Engineer: How does the starting nanobody sit on its target, the Porphyromonas cell division protein ZapA?

Target sequence: MASAVSANTSNTPRSPKPYNKLDITVKVGGEVISLKIDREDEGAIRSGAVALSRVLELYRRKYGEAETTEADLLRYTALHFASIVEDARLKAEDQALGIRLERLRDKLDEVLYPHPKD

Starting binder: QVKLQQSGGGLVQPGGSLRLSCAASESIRTALFVGWYRQAPGNQRELVATIDRIGLTKYADSVKGRFTISRDNAKNTVYLQMNNLEPGDTAVYYCNLEGFGSPTDYYEYWGQGTQVTVSS

This is the structural model for those sequences.
């Protein structure tokens, strides 16, 4: 763990450094991970670490007996989240296509049925 | 708040079949586990079958090979097909839905229960 030895020791400055970068640690499935991230991503990364750990624990409680390995539980957890992300992406693409098709239809109507001249 | 409406129970002779249904008032697509539990008088509620969001199933040893769980996300419904029923299957059956909302808040919902009675 290469963590906190690194309390940022700069006691200065006005010197320019990335105002939006953060050094954080998160706990994922019982393990600590050290990250340097954009400030605007902190909420999602922390929430994701918590969500992953909670889903993993529920899988462990439901399936963690017999021959199911910790690696299997991690794979189930990862697929669960990956499929949610992919489902959202595919739906967003379908919505974007639908909007583009509606715009094309409207433009075709203007070409095919223009307002008559006086 | 999700509401779970159960149907399909009743009285059946040993060796018979029943199909239980549990219809949810909202989408079950993102629910982590959907399943069935049962409780006979004087006993604790026990797991019968679950199916998770990615399609993995788990069955109690006492029902393996006889019961089949399935989920139909398009209809927001989970089913339990019960074949070769035995008197020991007599119980109130409850459907259950659990997962995480926004994305850290655990939730769990139960159906109202349906009686299954296996007697000659």
């Amino acid at each position: 763990m290469a963590s906190a030895v690194s309390a940022n020791t700069s006691n200065t400055p006005r010197s320019p450094k990335p105002y939006n970068k953060l050094d954080i640690t998160v706990k994922v499935g019982g393990e600590v991970i050290s990250l340097k991230i954009d400030r605007e991503d902190e909420g999602a990364i922390r929430s994701g670490a918590v969500a992953l750990s909670r889903v993993l624990e529920l899988y462990r409680r439901k399936y963690g007996e017999a021959e199911t390995t910790e690696a299997d539980l991690l794979r189930y957890t990862a697929l669960h989240f990956a499929s949610i992300v992919e489902d959202a992406r595919l739906k967003a693409e379908d919505q974007a296509l639908g909007i583009r098709l509606e715009r094309l239809r409207d433009k075709l109507d203007e070409v095919l049925y223009p307002h008559p001249k006086d | 708040q999700v509401k779970l409406q159960q149907s399909g129970g009743g009285l059946v002779q040993p060796g018979g079949s029943l199909r239980l249904s549990c219809a949810a008032s909202e989408s079950i697509r993102t629910a982590l586990f959907v399943g069935w539990y049962r409780q006979a008088p004087g006993n604790q509620r026990e797991l019968v079958a679950t199916i998770d969001r990615i399609g993995l199933t788990k069955y109690a040893d006492s029902v393996k090979g006889r019961f089949t769980i399935s989920r139909d996300n398009a209809k927001n419904t989970v089913y339990l097909q019960m074949n070769n029923l035995e008197p020991g299957d007599t119980a109130v059956y409850y459907c259950n839905l659990e997962g995480f909302g926004s994305p850290t808040d655990y939730y769990e919902y139960w159906g109202q229960g349906t009686q299954v009675t296996v007697s000659s």

Analyst: It lies against a helical surface. Numbering each chain sequentially, CDR1 residues L32 and F33 pack around target L58 and Y59. CDR2 reaches target Y63 and the stretch from Y76 to I84. In CDR3, F100 covers target R54, V55 and L58, while E98 forms a salt bridge with target K62. All structures and changes in binding here are predicted, not measured.

Engineer: With F to L at position 33 and D to R at position 52, does the binder attach better?

Analyst: No, it is predicted to attach far less well. F33 packs against target L58, Y59, K62 and Y63, and D52 hydrogen-bonds to target Y59. The mutant has no reliable pose, so its contacts cannot tell us why.

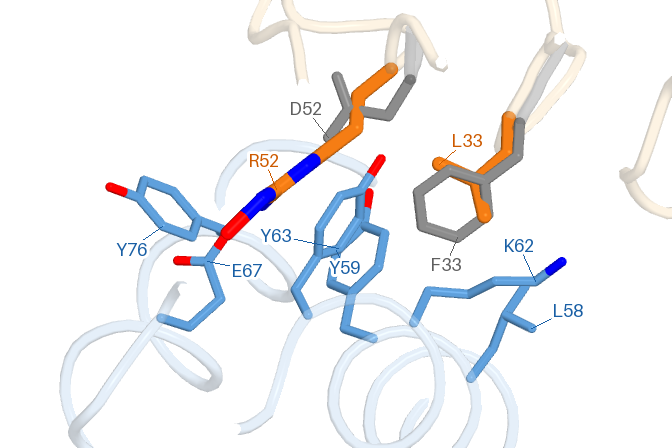
F to L at position 33 and D to R at position 52 near target L58, Y59, K62 and Y63, with old side chains gray, new ones orange and target residues blue. The close-ups each come from a single predicted structure, whose polar contacts are dashed; the description keeps to bonds found in a majority of the models.

Engineer: Do P to L at position 103 and D to Q at position 105 make binding tighter or looser?

Analyst: Neither, by prediction. Both sit at the CDR3 fringe: L103 gives up proline's faint contact with target S47 and A51, and Q105 only grazes target R54. The starting design remains the current lead.

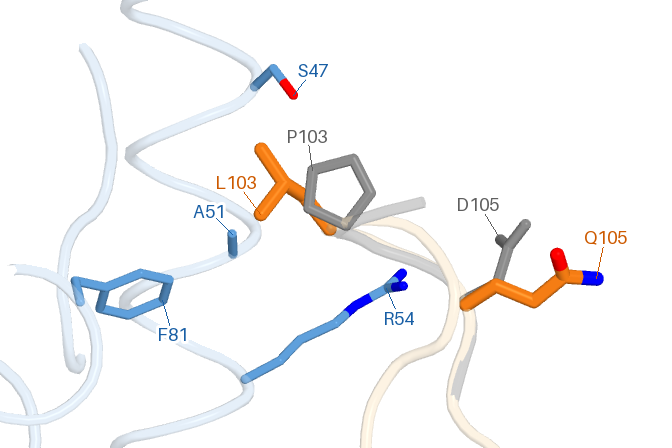
P to L at position 103 and D to Q at position 105, with target S47, A51 and R54.

Engineer: Are R to D at position 29 and F to W at position 33 expected to enhance or reduce affinity?

Analyst: They are expected to reduce it. D29 turns a repulsion with target K91 into a salt bridge, but W33 misses target Y63, and binder R53 loses its hydrogen bonds to target H80. The larger ring may fit poorly.

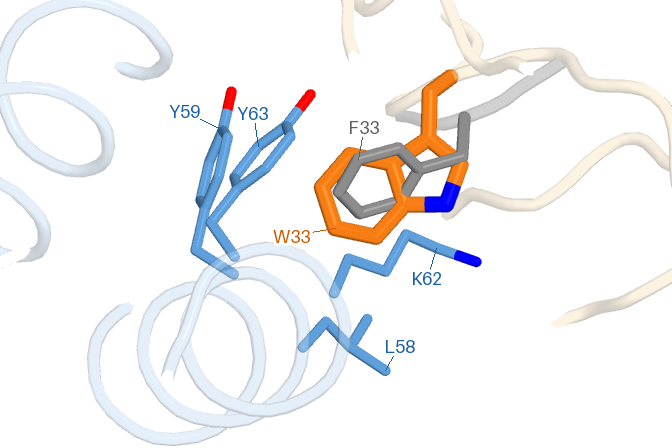
F to W at position 33, with target L58, Y59, K62 and Y63.

Engineer: Does it attach better with V to L at position 34 and D to A at position 52?

Analyst: Yes, it is predicted to, and this becomes the current lead. Position 34 has no steady target contact either way. A52 drops the hydrogen bond to target Y59 but still packs there, possibly sparing the cost of burying a charge. Binder I54 gains packing on target H80, and binder K58 a salt bridge with target E65.

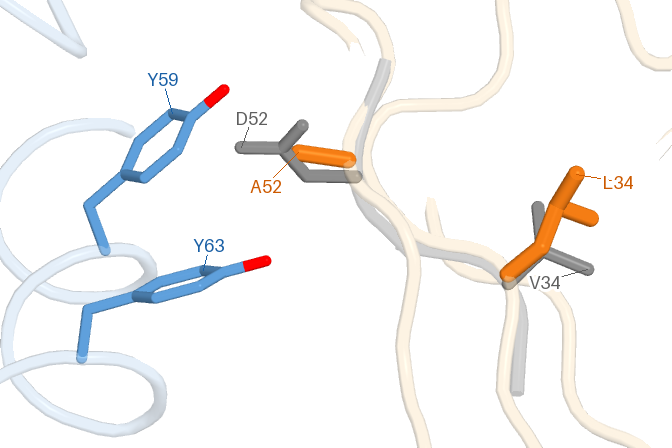
D to A at position 52 and V to L at position 34, with target Y59 and Y63.

Engineer: Is binding tighter or looser with I to Q at position 51 and K to R at position 58?

Analyst: Modelled binding is about the same, so the lead stays. Either residue at 51 only brushes target Y63, and R58 preserves the positive charge that pairs with target E65.

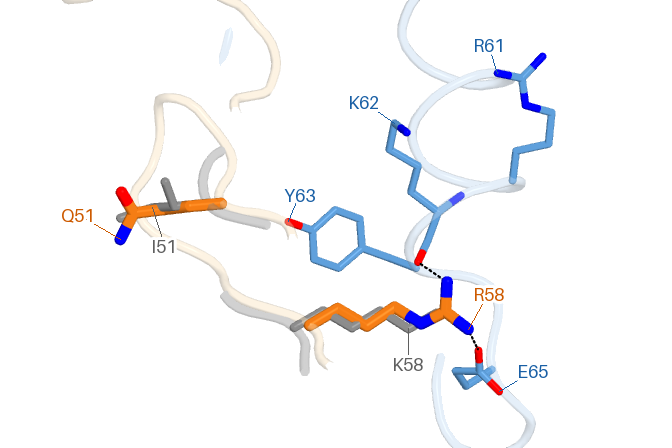
K to R at position 58 and I to Q at position 51, with target K62, Y63 and E65.

Engineer: What should F to V at position 33 and L to Y at position 56 do to affinity?

Analyst: They are expected to reduce it sharply. V33 hardly reaches the target, probably leaving the phenyl ring's space unfilled. Y56 hydrogen-bonds to target Y76 but surrenders leucine's contacts with target Y63.

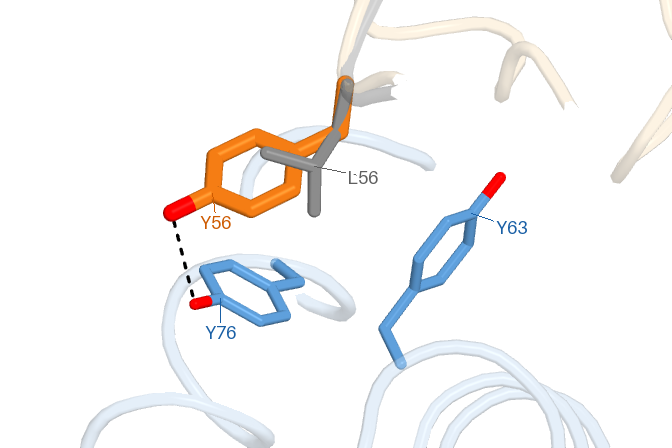
L to Y at position 56, with target Y63 and Y76.

Engineer: Do F to M at position 33 and F to S at position 100 improve attachment?

Analyst: No, predicted attachment is weaker. M33 touches the same target residues as the ring, though a flexible chain may fit less snugly. S100 trades packing on target R54, V55 and L58 for a hydrogen bond to R54, likely leaving hydrophobic surface uncovered.

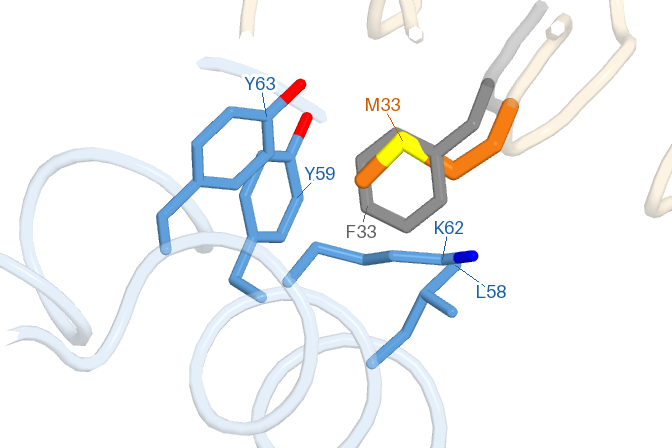
F to M at position 33, with target L58, Y59, K62 and Y63.

Engineer: Is binding tighter or looser after K to W at position 58 and E to W at position 98?

Analyst: Much looser, in the prediction. The tryptophans pack on target Y63 and L58, but the salt bridges to target E65 and K62 disappear, as does binder Y37's hydrogen bond to K62. Bulk seems a poor substitute for complementary charge.

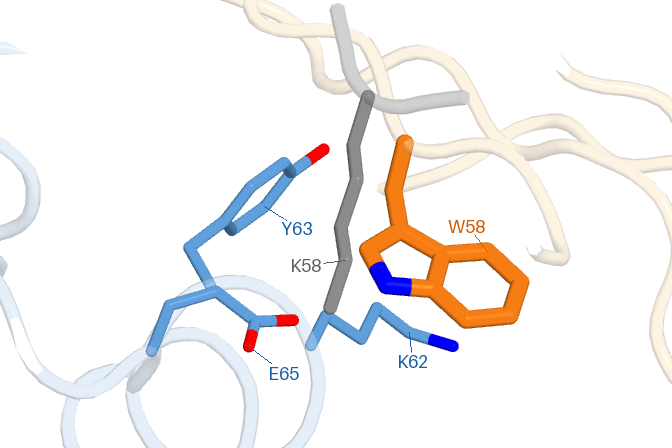
K to W at position 58, with target K62, Y63 and E65.

Engineer: Would R to L at position 53 with K to R at position 58 enhance or reduce affinity?

Analyst: A large reduction is expected. L53 still packs on target H80 and I84 but cannot hydrogen-bond to target S83. R58 keeps lysine's contacts and was tolerated earlier, so suspicion falls on the purely nonpolar residue at 53.

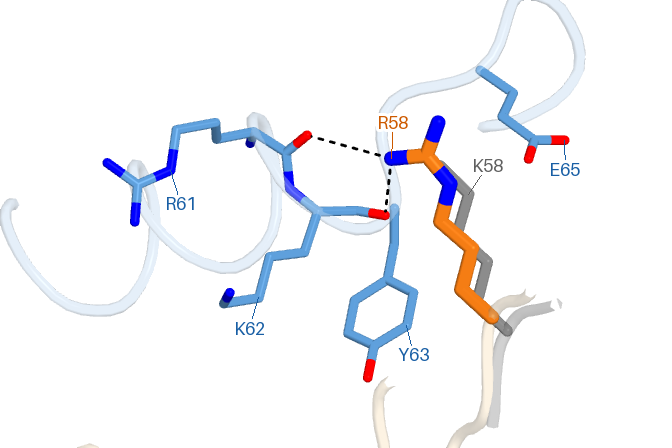
K to R at position 58, with target K62, Y63 and E65.

Engineer: Does it attach better with T to D at position 30 and G to F at position 99?

Analyst: Yes, predicted attachment improves, giving a new lead. The changed residues don't explain it: D30 lies near the like-charged target D87, and F99 has no steady target contact. The benefit may be indirect, as binder T50 now packs on target K62, and binder A52 gains packing and a backbone hydrogen bond with target Y63.

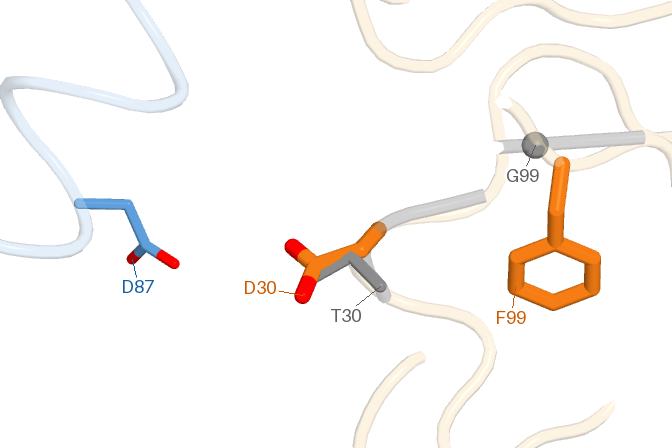
T to D at position 30 and G to F at position 99, with target D87.

Engineer: Do R to L at position 29 and P to R at position 103 tighten or loosen binding?

Analyst: Neither; computed binding is similar, and the lead stays. L29 loses the salt bridge that R29 makes with target D87 in the lead, suggesting that bridge is dispensable. R103 makes no steady contact, while binder T104 picks up packing on target V50 and A51.

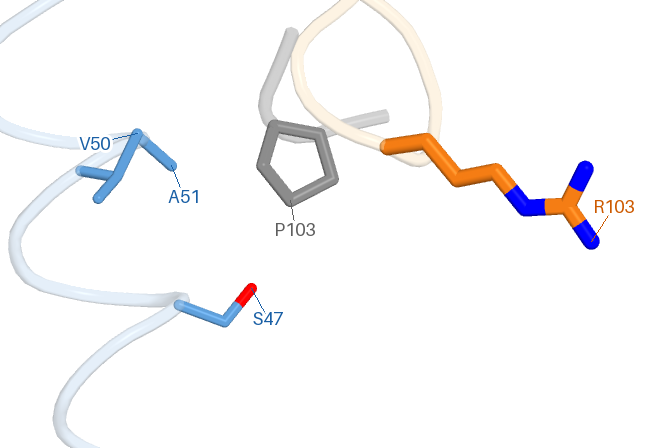
P to R at position 103, with target S47, V50 and A51.

Engineer: How are A to L at position 52 and E to F at position 98 expected to affect affinity?

Analyst: They are expected to lower it. L52 loses the backbone hydrogen bond to target Y63, and F98 replaces the salt bridge to target K62 with packing. Binder F33 also loses most of its packing, which suggests crowding.

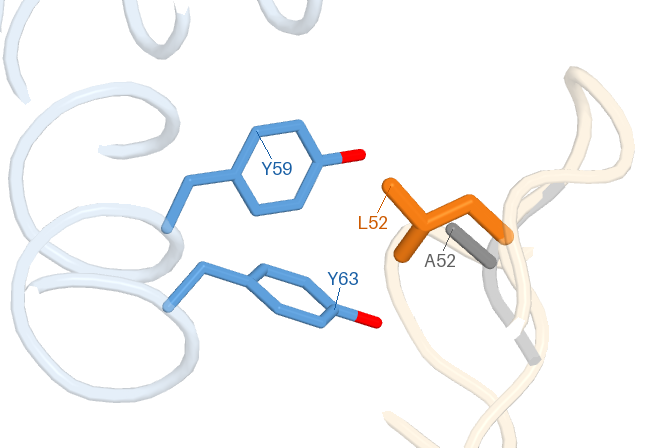
A to L at position 52, with target Y59 and Y63.

Engineer: Is attachment better with L to F at position 32 and L to I at position 56?

Analyst: No, it is modelled as weaker. I56 keeps leucine's contacts and adds target Y59. F32 leaves target L58 and Y59 for V55, H80 and I84, making that shift the likelier cause.

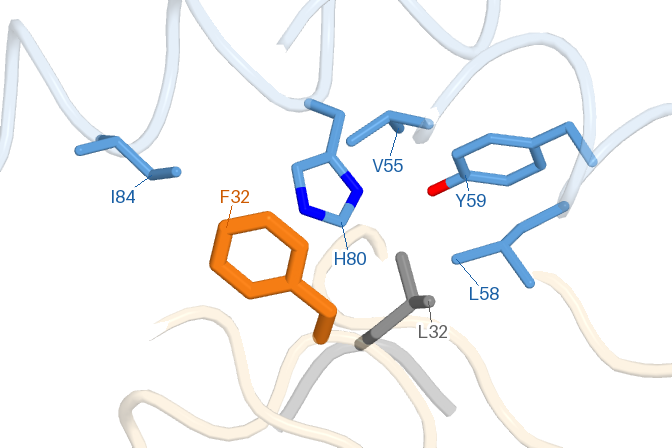
L to F at position 32, with target V55, L58, Y59, H80 and I84.

Engineer: Is binding tighter or looser with D to Y at position 30 and Y to F at position 106?

Analyst: It is predicted to be looser. Y30 removes a repulsion, packs on target I84 and hydrogen-bonds to target D87 and K91, while F106 still packs on target L58. But binder T50 loses its packing and A52 its backbone bond to target Y63, perhaps outweighing those gains.

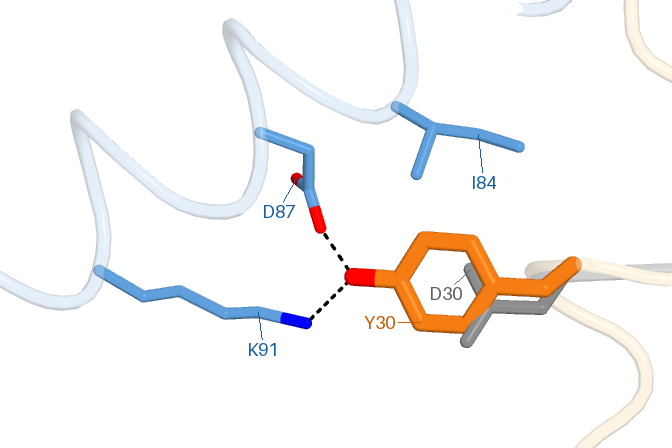
D to Y at position 30, with target I84, D87 and K91.

Engineer: Should G to Y at position 101 and Y to R at position 107 enhance or reduce affinity?

Analyst: They are expected to enhance it, and this mutant becomes the current lead. Neither position steadily touches the target, before or after. Binder K58 adds packing on target E65, but the contacts offer little explanation; an effect on CDR3 shape is possible.

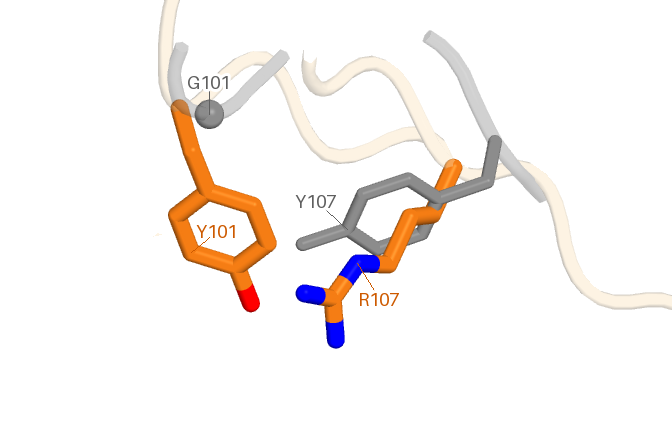
G to Y at position 101 and Y to R at position 107, with no target residue close enough to draw.

Engineer: Do A to L at position 52 and F to W at position 100 help it attach?

Analyst: No, predicted attachment is far weaker. L52 again lacks the backbone bond to target Y63, and W100 keeps target A51 but loses R54 and V55. Binder I54 also comes off target Y59 and H80. Both replacements may be too large.

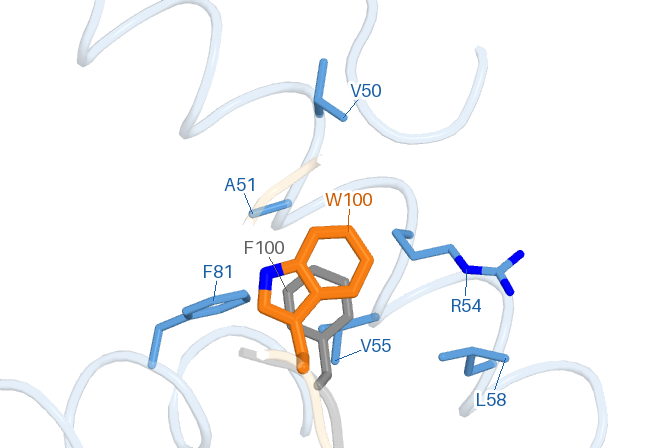
F to W at position 100, with target A51, R54 and V55.

Engineer: Do A to P at position 52 and F to L at position 100 bind more tightly or more loosely?

Analyst: More loosely, by prediction. P52 keeps target Y59 but loses Y63, and proline has no backbone NH to donate. L100 packs only on target R54, apparently covering too little of the helix.

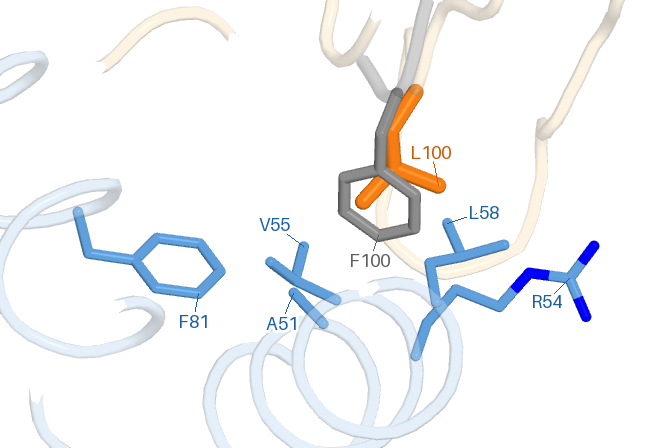
F to L at position 100, with target A51, R54 and V55.

Engineer: Are R to H at position 53 and T to S at position 57 enhancing or reducing?

Analyst: Expected to be neither, so the lead stays. Position 57 only skims target Y63 either way. H53 keeps target H80 but loses I84 and the hydrogen bond to S83. Given leucine's result, polarity here may matter more than that particular bond.

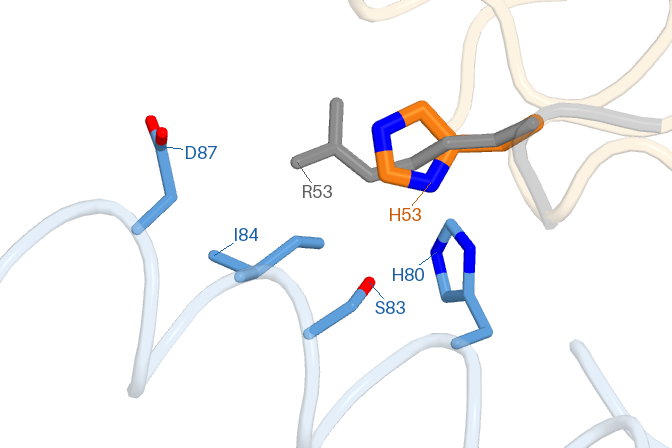
R to H at position 53, with target H80, S83 and I84.

Engineer: Which design is best overall?

Analyst: The current lead, predicted to bind far better than the start, with a confidently modelled interface. It carries T to D at position 30, V to L at 34, D to A at 52, G to F at 99, G to Y at 101 and Y to R at 107.

Final binder: QVKLQQSGGGLVQPGGSLRLSCAASESIRDALFLGWYRQAPGNQRELVATIARIGLTKYADSVKGRFTISRDNAKNTVYLQMNNLEPGDTAVYYCNLEFFYSPTDYREYWGQGTQVTVSS

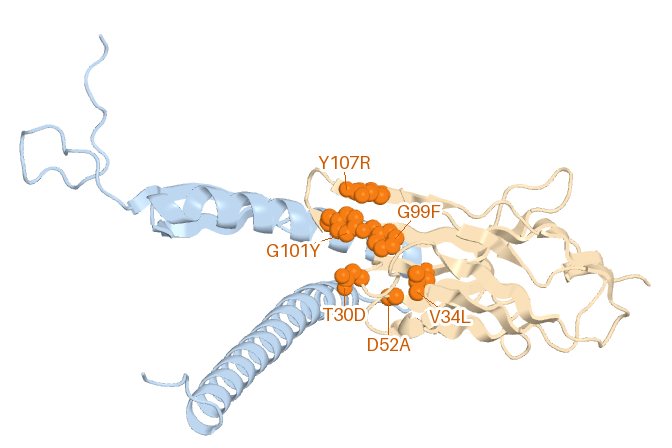
The final complex, with target pale blue, binder pale orange and side chains that differ from the start as orange spheres.

Engineer: What does this target want from a binder?

Analyst: The predictions favor well-fitted hydrophobic packing bordered by complementary charges, though the paired changes make single-position lessons inferences. Binder L32 and F33 cover the patch around target L58 and Y59, and F100 covers target A51, R54 and V55. Every mutant replacing either phenylalanine fares worse. Small, uncharged A52 suits target Y59 and Y63, with binder I54 and L56 extending the packing to target Y76.

They also favor a positive residue at binder 58 for target E65, a negative one at 98 for target K62, and arginine or histidine at 53 near target H80. Binder positions 29, 103 and 105 look tolerant, and CDR3 positions without target contacts may help indirectly. Avoid bulk or proline at 52, leucine at 53, aromatics in place of the charges at 58 and 98, and extra contacts at the rim that cost the hold on target K62 and Y63.